Side chains at a nanobody interface with a DUF1508 protein

A methionine on a helix is the landmark of this site on a DUF1508 domain-containing protein from Micromonosporaceae. Its flexible, nonpolar side chain shares the surface with a neighboring leucine, a strand carrying aromatic residues, and several polar groups. The binder is a nanobody of 115 residues.

Target sequence: MEQRKHWWNGKWGRAARKDVYLRVSGDQWYVEQRAGGAEGVSHFFEYSSEEDALNTVRMLLAAPGDWRELSVRPPSR

Starting binder sequence: QLQLVESGGGLVQAGGSMRLSCAASRNIINYIMGWHRQAPGKQRELVAKIDDDGASYADSVKGRFTISRDNTKNTVYLQMNSLKVEDTAVYYCAALDIRLGYMYWGQGTQVTVSS

Co-folded model of the target and the binder:
Amino acid sequence: MEQRKHWWNGKWGRAARKDVYLRVSGDQWYVEQRAGGAEGVSHFFEYSSEEDALNTVRMLLAAPGDWRELSVRPPSR
Amino acid sequence: QLQLVESGGGLVQAGGSMRLSCAASRNIINYIMGWHRQAPGKQRELVAKIDDDGASYADSVKGRFTISRDNTKNTVYLQMNSLKVEDTAVYYCAALDIRLGYMYWGQGTQVTVSS
Repeated sequence: MEQRKHWWNGKWGRAARKDVYLRVSGDQWYVEQRAGGAEGVSHFFEYSSEEDALNTVRMLLAAPGDWRELSVRPPSR
Repeated sequence: QLQLVESGGGLVQAGGSMRLSCAASRNIINYIMGWHRQAPGKQRELVAKIDDDGASYADSVKGRFTISRDNTKNTVYLQMNSLKVEDTAVYYCAALDIRLGYMYWGQGTQVTVSS
């Protein structure tokens, strides 16, 4: 599974931090919203197209916060 | 299954106003509700969103559009004022169920703004 994009709402701590991830494996697209950082709770969405996944991402990113895109490291070889 | 039906679209002159409605087949309290639009040859874009934390808007419509909901009627509205030709698009209602990981869409309603 390849992580394509990662967004963060610019907030810290378990109560306020949200992250959104866009990933792909084959022709399946995945969106994860994580609330509360590394030990937080995640919600998952699964789509057969990038367009449908991006529509979900846009809806999630409309939440409060100073959303910014973070760097995504290439997979290790 | 949640069903969404948009209404209220049509032809309007620039500077005019229009109100869109989105009727849901059941209670919408636990959904993130949104209005998206898609102009010919363009990608679909989020216009407005409403959830328990309030409403948010695309920069291009701030101050002109207002999203609201009436939970007793299971209906979401988009009030569009000071309409511009560039607002011409098909407008879609969307409901996001975070717990089930699913997004529901309406069929869309055409809004055409003439100069």

Numbering runs sequentially along each chain and follows no antibody scheme. Every structure here is modeled, and every verdict on binding is computed rather than measured.

The methionine is target Met59. At the start, binder Ile32 in CDR1, Leu46 in the framework, Lys49 in CDR2, and Leu96 and Met103 in CDR3 lie against it. Each variant is made from the current lead, the best design so far, and compared with it. The starting design is the first lead.

Problem 1. What happens on changing binder leucine 96 to tryptophan, in CDR3?

Solution. Predicted affinity is much lower. Leu96 nestles against target Phe45, Met59 and Leu60, whereas the tryptophan variant cannot be placed reliably. The double ring is probably too bulky for that space.

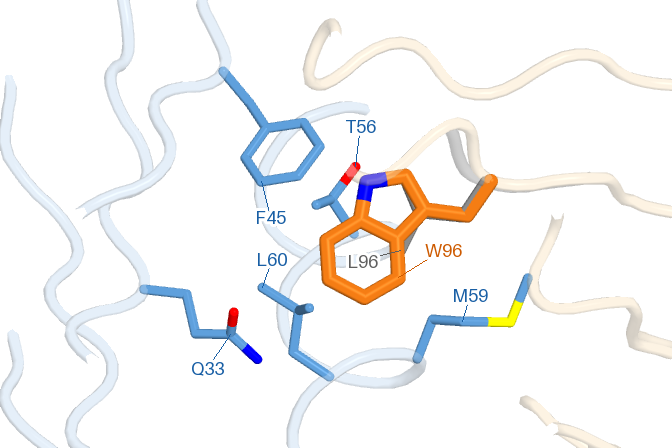
Binder leucine 96 to tryptophan, overlaid on the earlier pose, with the old side chain gray, the new one orange, and target residues including Phe45, Met59 and Leu60 blue. Dashes in these pictures mark polar contacts in a single prediction; the discussion ignores those that don't recur across predictions.

Problem 2. How does the binder fare with glycine 101 to methionine, also in CDR3?

Solution. Its predicted affinity is far lower. Gly101 only grazes target Phe44 and Phe45, and with methionine the binding arrangement is uncertain. A side chain here may crowd the target strand or disturb a loop shape that glycine allows.

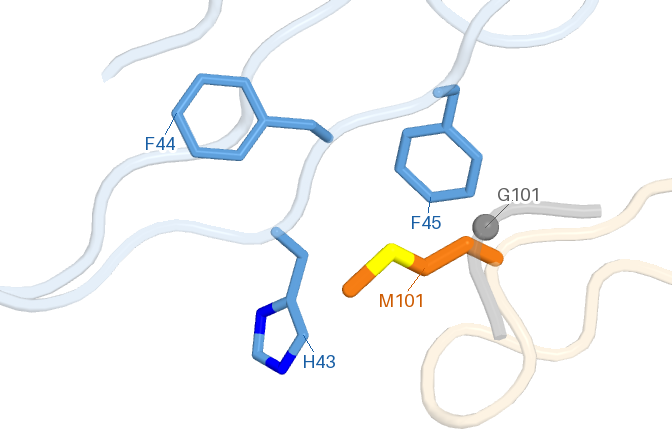
Binder glycine 101 to methionine beside target His43, Phe44 and Phe45.

Problem 3. What follows from changing binder isoleucine 98 to glutamine, in the same loop?

Solution. Predicted affinity is lower. Ile98 rests on target His43, Phe45 and Leu60, and the model finds no dependable placement for glutamine. A polar amide is plausibly a poor partner for this largely nonpolar patch.

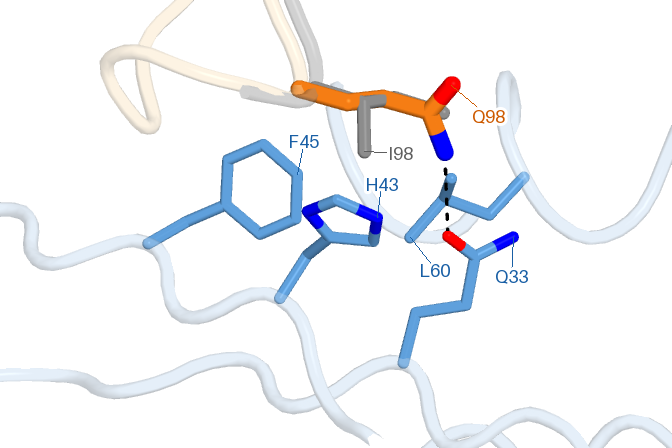
Binder isoleucine 98 to glutamine with target Gln33, His43, Phe45 and Leu60.

Problem 4. And what of binder isoleucine 98 to tryptophan?

Solution. This gives much lower predicted affinity. Isoleucine's fit against target His43, Phe45 and Leu60 gives way to an unsettled model. Tryptophan is also hydrophobic, so size and shape seem to matter as well as polarity.

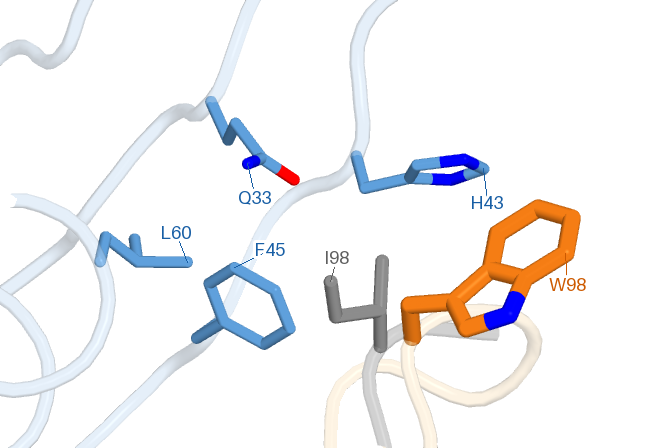
Binder isoleucine 98 to tryptophan among target Gln33, His43, Phe45 and Leu60.

Problem 5. What is the joint effect of binder isoleucine 98 to asparagine and glycine 101 to alanine?

Solution. The pair has lower predicted affinity. Neither new residue is placed with confidence. Asparagine puts a polar group where Ile98 meets target His43, Phe45 and Leu60, while alanine adds a methyl near target Phe44 and Phe45. Either could be responsible.

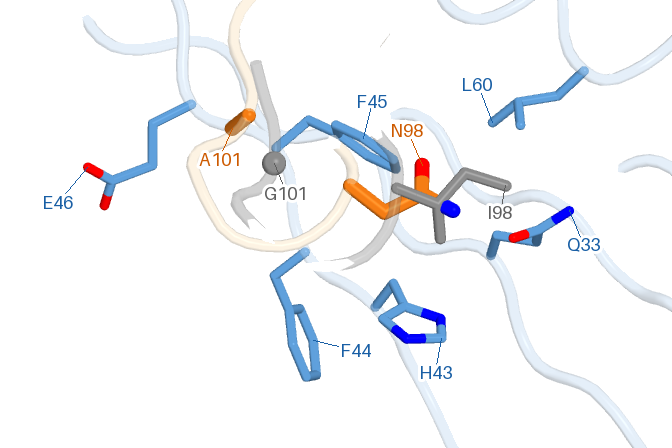
Binder isoleucine 98 to asparagine and glycine 101 to alanine near target His43, Phe44, Phe45 and Leu60.

Problem 6. How does binder glycine 101 to tyrosine compare with the current lead?

Solution. Predicted affinity comes out lower. Glycine's light touch on target Phe44 and Phe45 is not replaced by any well-defined ring stacking, since the variant's position is uncertain. Tyrosine costs less than the smaller methionine, so bulk alone cannot explain this position.

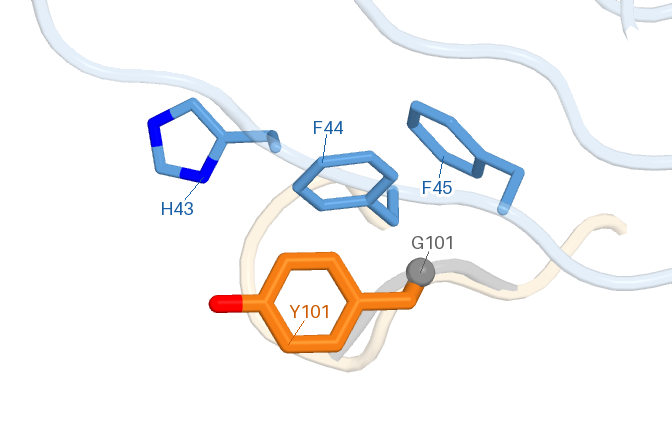
Binder glycine 101 to tyrosine next to target His43, Phe44 and Phe45.

Problem 7. What comes of pairing binder leucine 96 to valine with isoleucine 98 to valine?

Solution. The result is lower predicted affinity. The original residues together cover target His43, Phe45, Met59 and Leu60, but the valines have no trustworthy placement. Each is a carbon smaller and may fall short of the surface, though their effects cannot be separated.

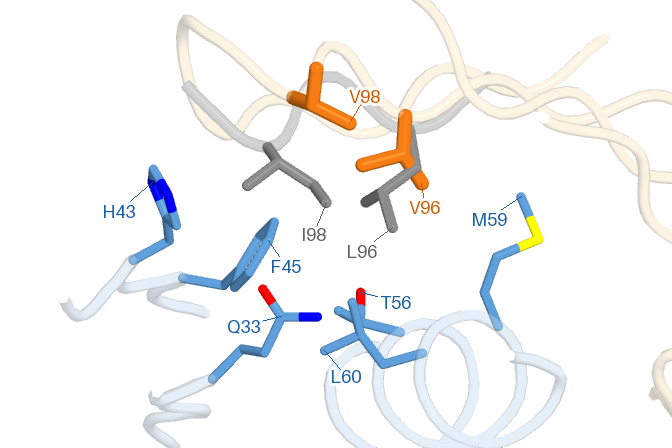
Binder leucine 96 to valine and isoleucine 98 to valine, overlaid on the earlier pose, with target His43, Phe45, Met59 and Leu60.

Problem 8. What happens on changing binder aspartate 97 to threonine, in CDR3?

Solution. Predicted affinity is much higher, and this variant becomes the current lead. Both residues merely brush target Phe45, so direct contact does not explain the gain. Elsewhere, binder Lys49 gains a hydrogen bond to the backbone of target Ala62 and leaves target Met59. Binder Ile98 reaches target Gln33, while binder Leu46 loses target Arg58. Removing a charge between two nonpolar contact residues, or adding a branched side chain there, may help the loop settle.

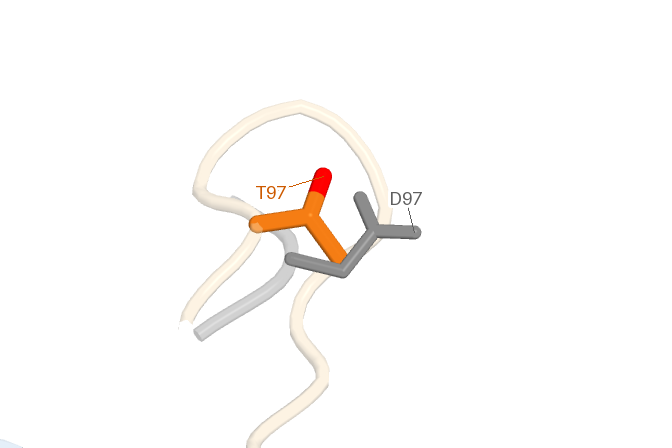
Binder aspartate 97 to threonine, with no target residue near enough to be drawn.

Problem 9. With Thr97 carried forward, what does binder serine 56 to glycine do in CDR2?

Solution. It makes predicted affinity far lower. Ser56 hydrogen bonds to the backbone of target Ala62, which glycine scarcely reaches. Binder Lys49 also loses its bond to that backbone, and binder Ile98 and Met103 lose target Gln33 and Asn55, respectively. Having no side chain here may loosen CDR2 and shift the wider interface.

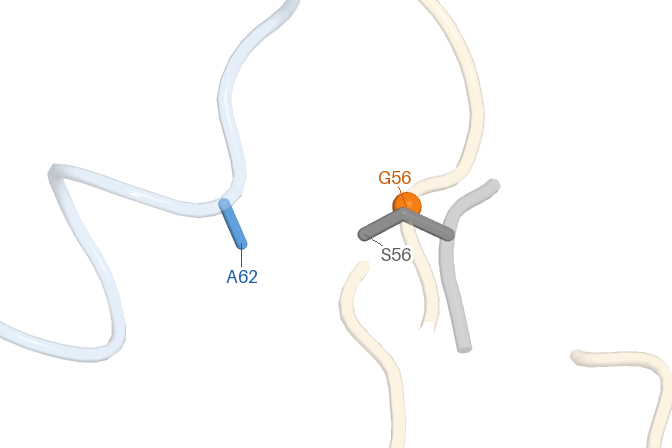
Binder serine 56 to glycine beside target Ala62.

Problem 10. How does the binder respond to isoleucine 98 to valine plus methionine 103 to aspartate, both in CDR3?

Solution. Predicted affinity is much lower. In the current lead, Ile98 meets target Gln33, His43, Phe45 and Leu60, and Met103 lies along target Asn55, Thr56 and Met59. The variant yields no reliable complex. A charge beside target Met59 could be costly, but the shorter valine may contribute too.

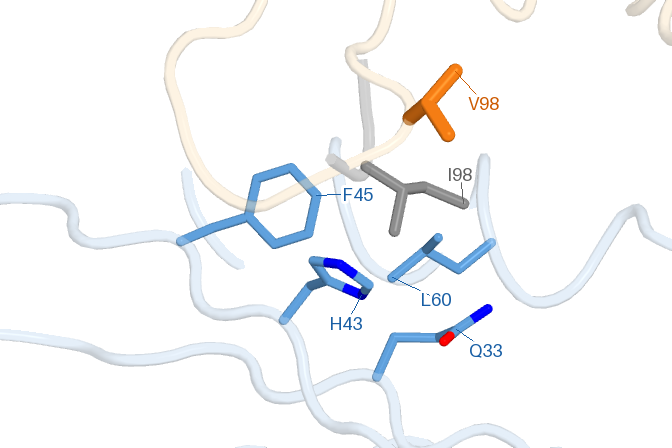
Binder isoleucine 98 to valine, overlaid on the earlier pose, with target Gln33, His43, Phe45 and Leu60.

Problem 11. What if binder methionine 103 to aspartate comes with glycine 101 to methionine?

Solution. Again, predicted affinity is far lower. Met103's contacts with the target helix and Gly101's slight contact with the target strand have no clear counterparts in this uncertain model. Methionine 101 is unfavorable by itself in the starting design, so the aspartate's share is unknown.

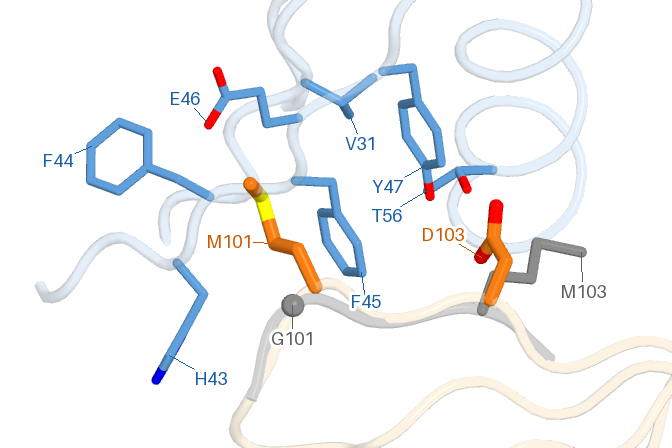
Binder methionine 103 to aspartate and glycine 101 to methionine, overlaid on the earlier pose, near target Phe44, Phe45, Tyr47 and Thr56.

Problem 12. In binder CDR2, what do alanine 55 to threonine and serine 56 to alanine do together?

Solution. They give higher predicted affinity, and both join the current lead. Binder position 55 makes no lasting target contact before or after. Binder Ala56 presses against target Ala62 in place of serine's hydrogen bond, and binder Lys49 loses its bond to the same residue. Those bonds therefore appear dispensable. Given the glycine result, having a small side chain at 56 may be what counts, although neither replacement can be credited alone.

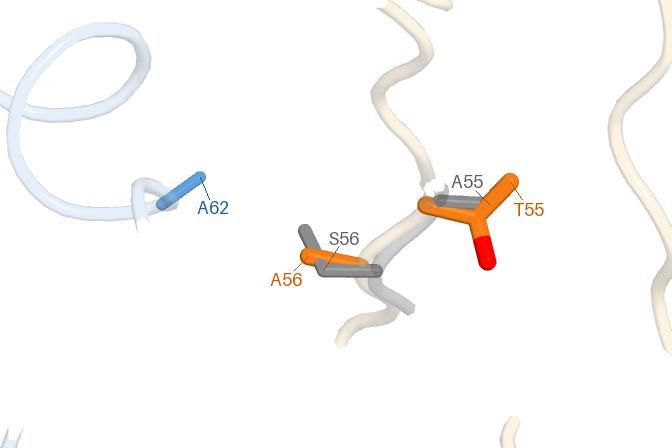
Binder serine 56 to alanine and alanine 55 to threonine with target Ala62.

Problem 13. What results from binder lysine 49 to valine in CDR2, combined with isoleucine 98 to glutamine?

Solution. Predicted affinity is much lower. Val49 keeps lysine's contact with target Ala62. Gln98 stays against target His43 and hydrogen bonds to target Gln33, but gives up target Phe45 and Leu60. Binder Leu96 picks up target Thr56. The new contacts seem not to repay the lost nonpolar ones, in keeping with glutamine's result alone, though valine may add to the loss.

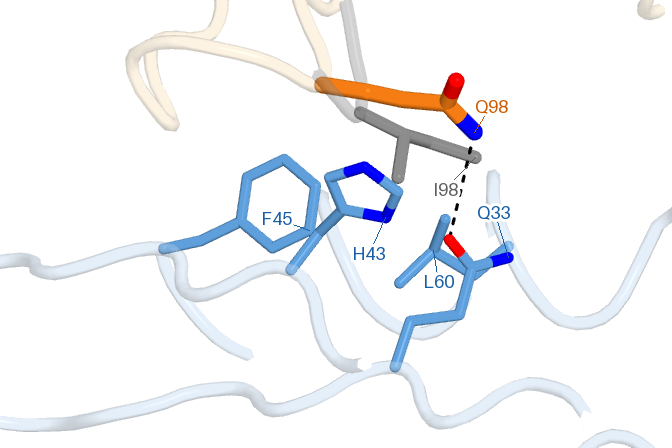
Binder isoleucine 98 to glutamine near target Gln33, His43, Phe45 and Leu60.

Problem 14. What is the effect of binder methionine 103 to alanine?

Solution. The variant has far lower predicted affinity. Met103 spans target Asn55, Thr56 and Met59, while the alanine variant has no well-determined position. A lone methyl group presumably cannot cover that stretch of helix.

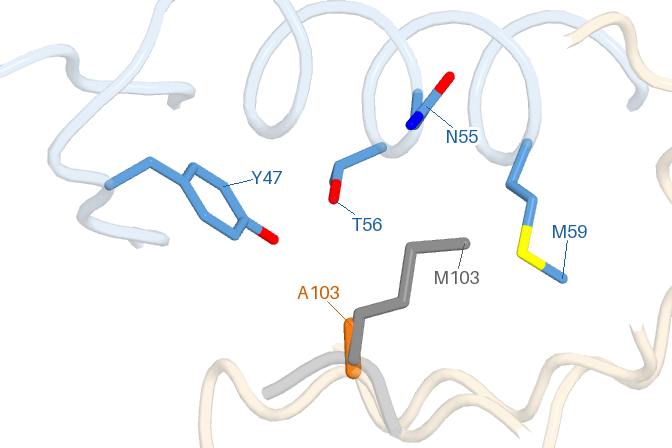
Binder methionine 103 to alanine with target Tyr47, Asn55, Thr56 and Met59.

Problem 15. How does binder isoleucine 32 to valine fare in CDR1?

Solution. Predicted affinity is essentially unchanged, and the current lead keeps isoleucine. Both side chains lean on target Met59, suggesting that the extra carbon contributes little here.

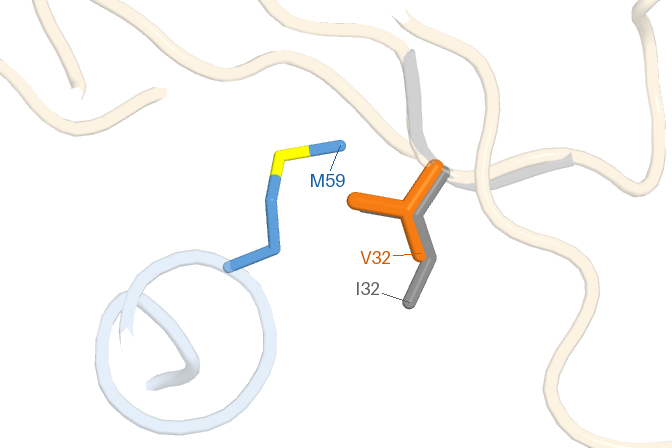
Binder isoleucine 32 to valine beside target Met59.

Problem 16. What follows from changing binder tyrosine 102 to leucine, in CDR3?

Solution. Predicted affinity is higher, so Leu102 enters the current lead. Both residues only skim target Phe45, and the contacts leave the gain unexplained. An effect on the loop's own shape is possible.

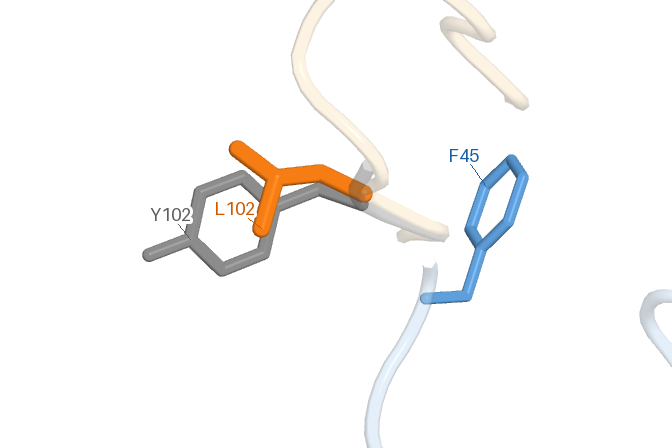
Binder tyrosine 102 to leucine near target Phe45.

Problem 17. What does binder methionine 103 to serine do?

Solution. It leaves predicted affinity lower. Serine trades methionine's contacts with target Asn55, Thr56 and Met59 for a hydrogen bond to target Tyr47, and binder Ala94 comes against target Met59. These contacts may soften the loss compared with alanine, though the two variants come from different leads.

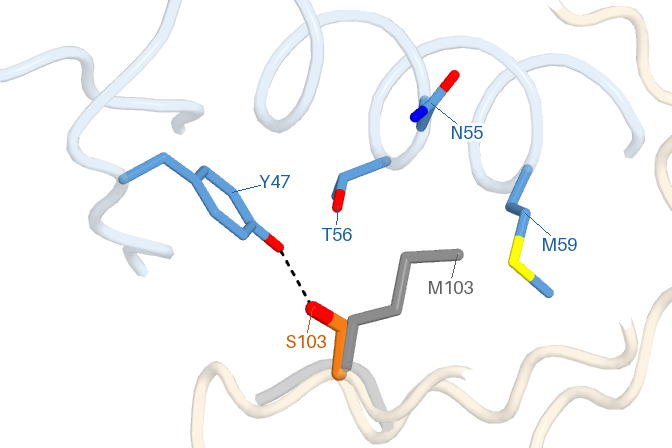
Binder methionine 103 to serine among target Tyr47, Asn55, Thr56 and Met59.

Problem 18. How does binder isoleucine 98 to asparagine fare on its own?

Solution. Predicted affinity is much lower. In the current lead, Ile98 sits against target Gln33, His43 and Leu60, and with asparagine no convincing arrangement emerges. A short polar side chain probably cannot reproduce that fit.

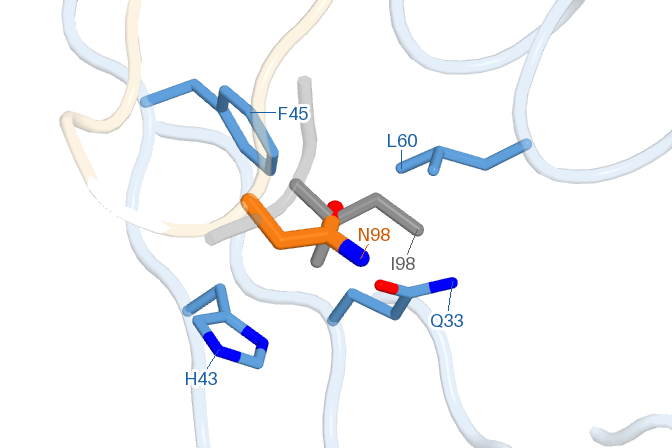
Binder isoleucine 98 to asparagine with target Gln33, His43, Phe45 and Leu60.

The best design overall is the variant from Problem 16. It carries alanine 55 to threonine, serine 56 to alanine, aspartate 97 to threonine and tyrosine 102 to leucine. Its predicted affinity is much higher than that of the start, and its interface is modeled with confidence.

Final binder sequence: QLQLVESGGGLVQAGGSMRLSCAASRNIINYIMGWHRQAPGKQRELVAKIDDDGTAYADSVKGRFTISRDNTKNTVYLQMNSLKVEDTAVYYCAALTIRLGLMYWGQGTQVTVSS

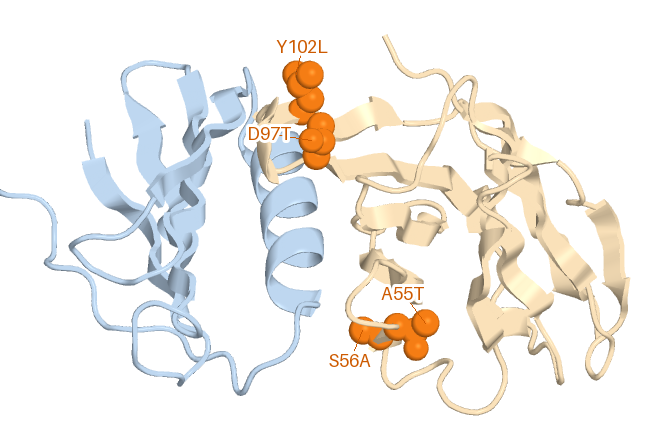
The whole final complex, with the target pale blue, the binder pale orange, and side chains that differ from the start as orange spheres.

For this target, the predictions favor medium-sized nonpolar side chains at the main CDR3 contacts. Binder Leu96 covers target Phe45, Met59 and Leu60; binder Ile98 meets target Gln33, His43 and Leu60; and binder Met103 follows target Asn55, Thr56 and Met59. From the binder framework, His36 and Leu46 also flank target Met59, and Trp105 rests on target Asn55, though none of these is varied. From binder CDR2, Lys49 meets target Ala62 and Asp53 meets target Pro64.

Around that core, the predictions favor a binder with glycine at 101, threonine at 97, leucine at 102, and alanine at 56 paired with threonine at 55. Either isoleucine or valine serves at 32. They disfavor tryptophan at 96 or 98, amides at 98, short side chains at 103 and glycine at 56. In these models, a new hydrogen bond does not make up for lost nonpolar contact, and residues that hardly meet the target can still change predicted affinity greatly.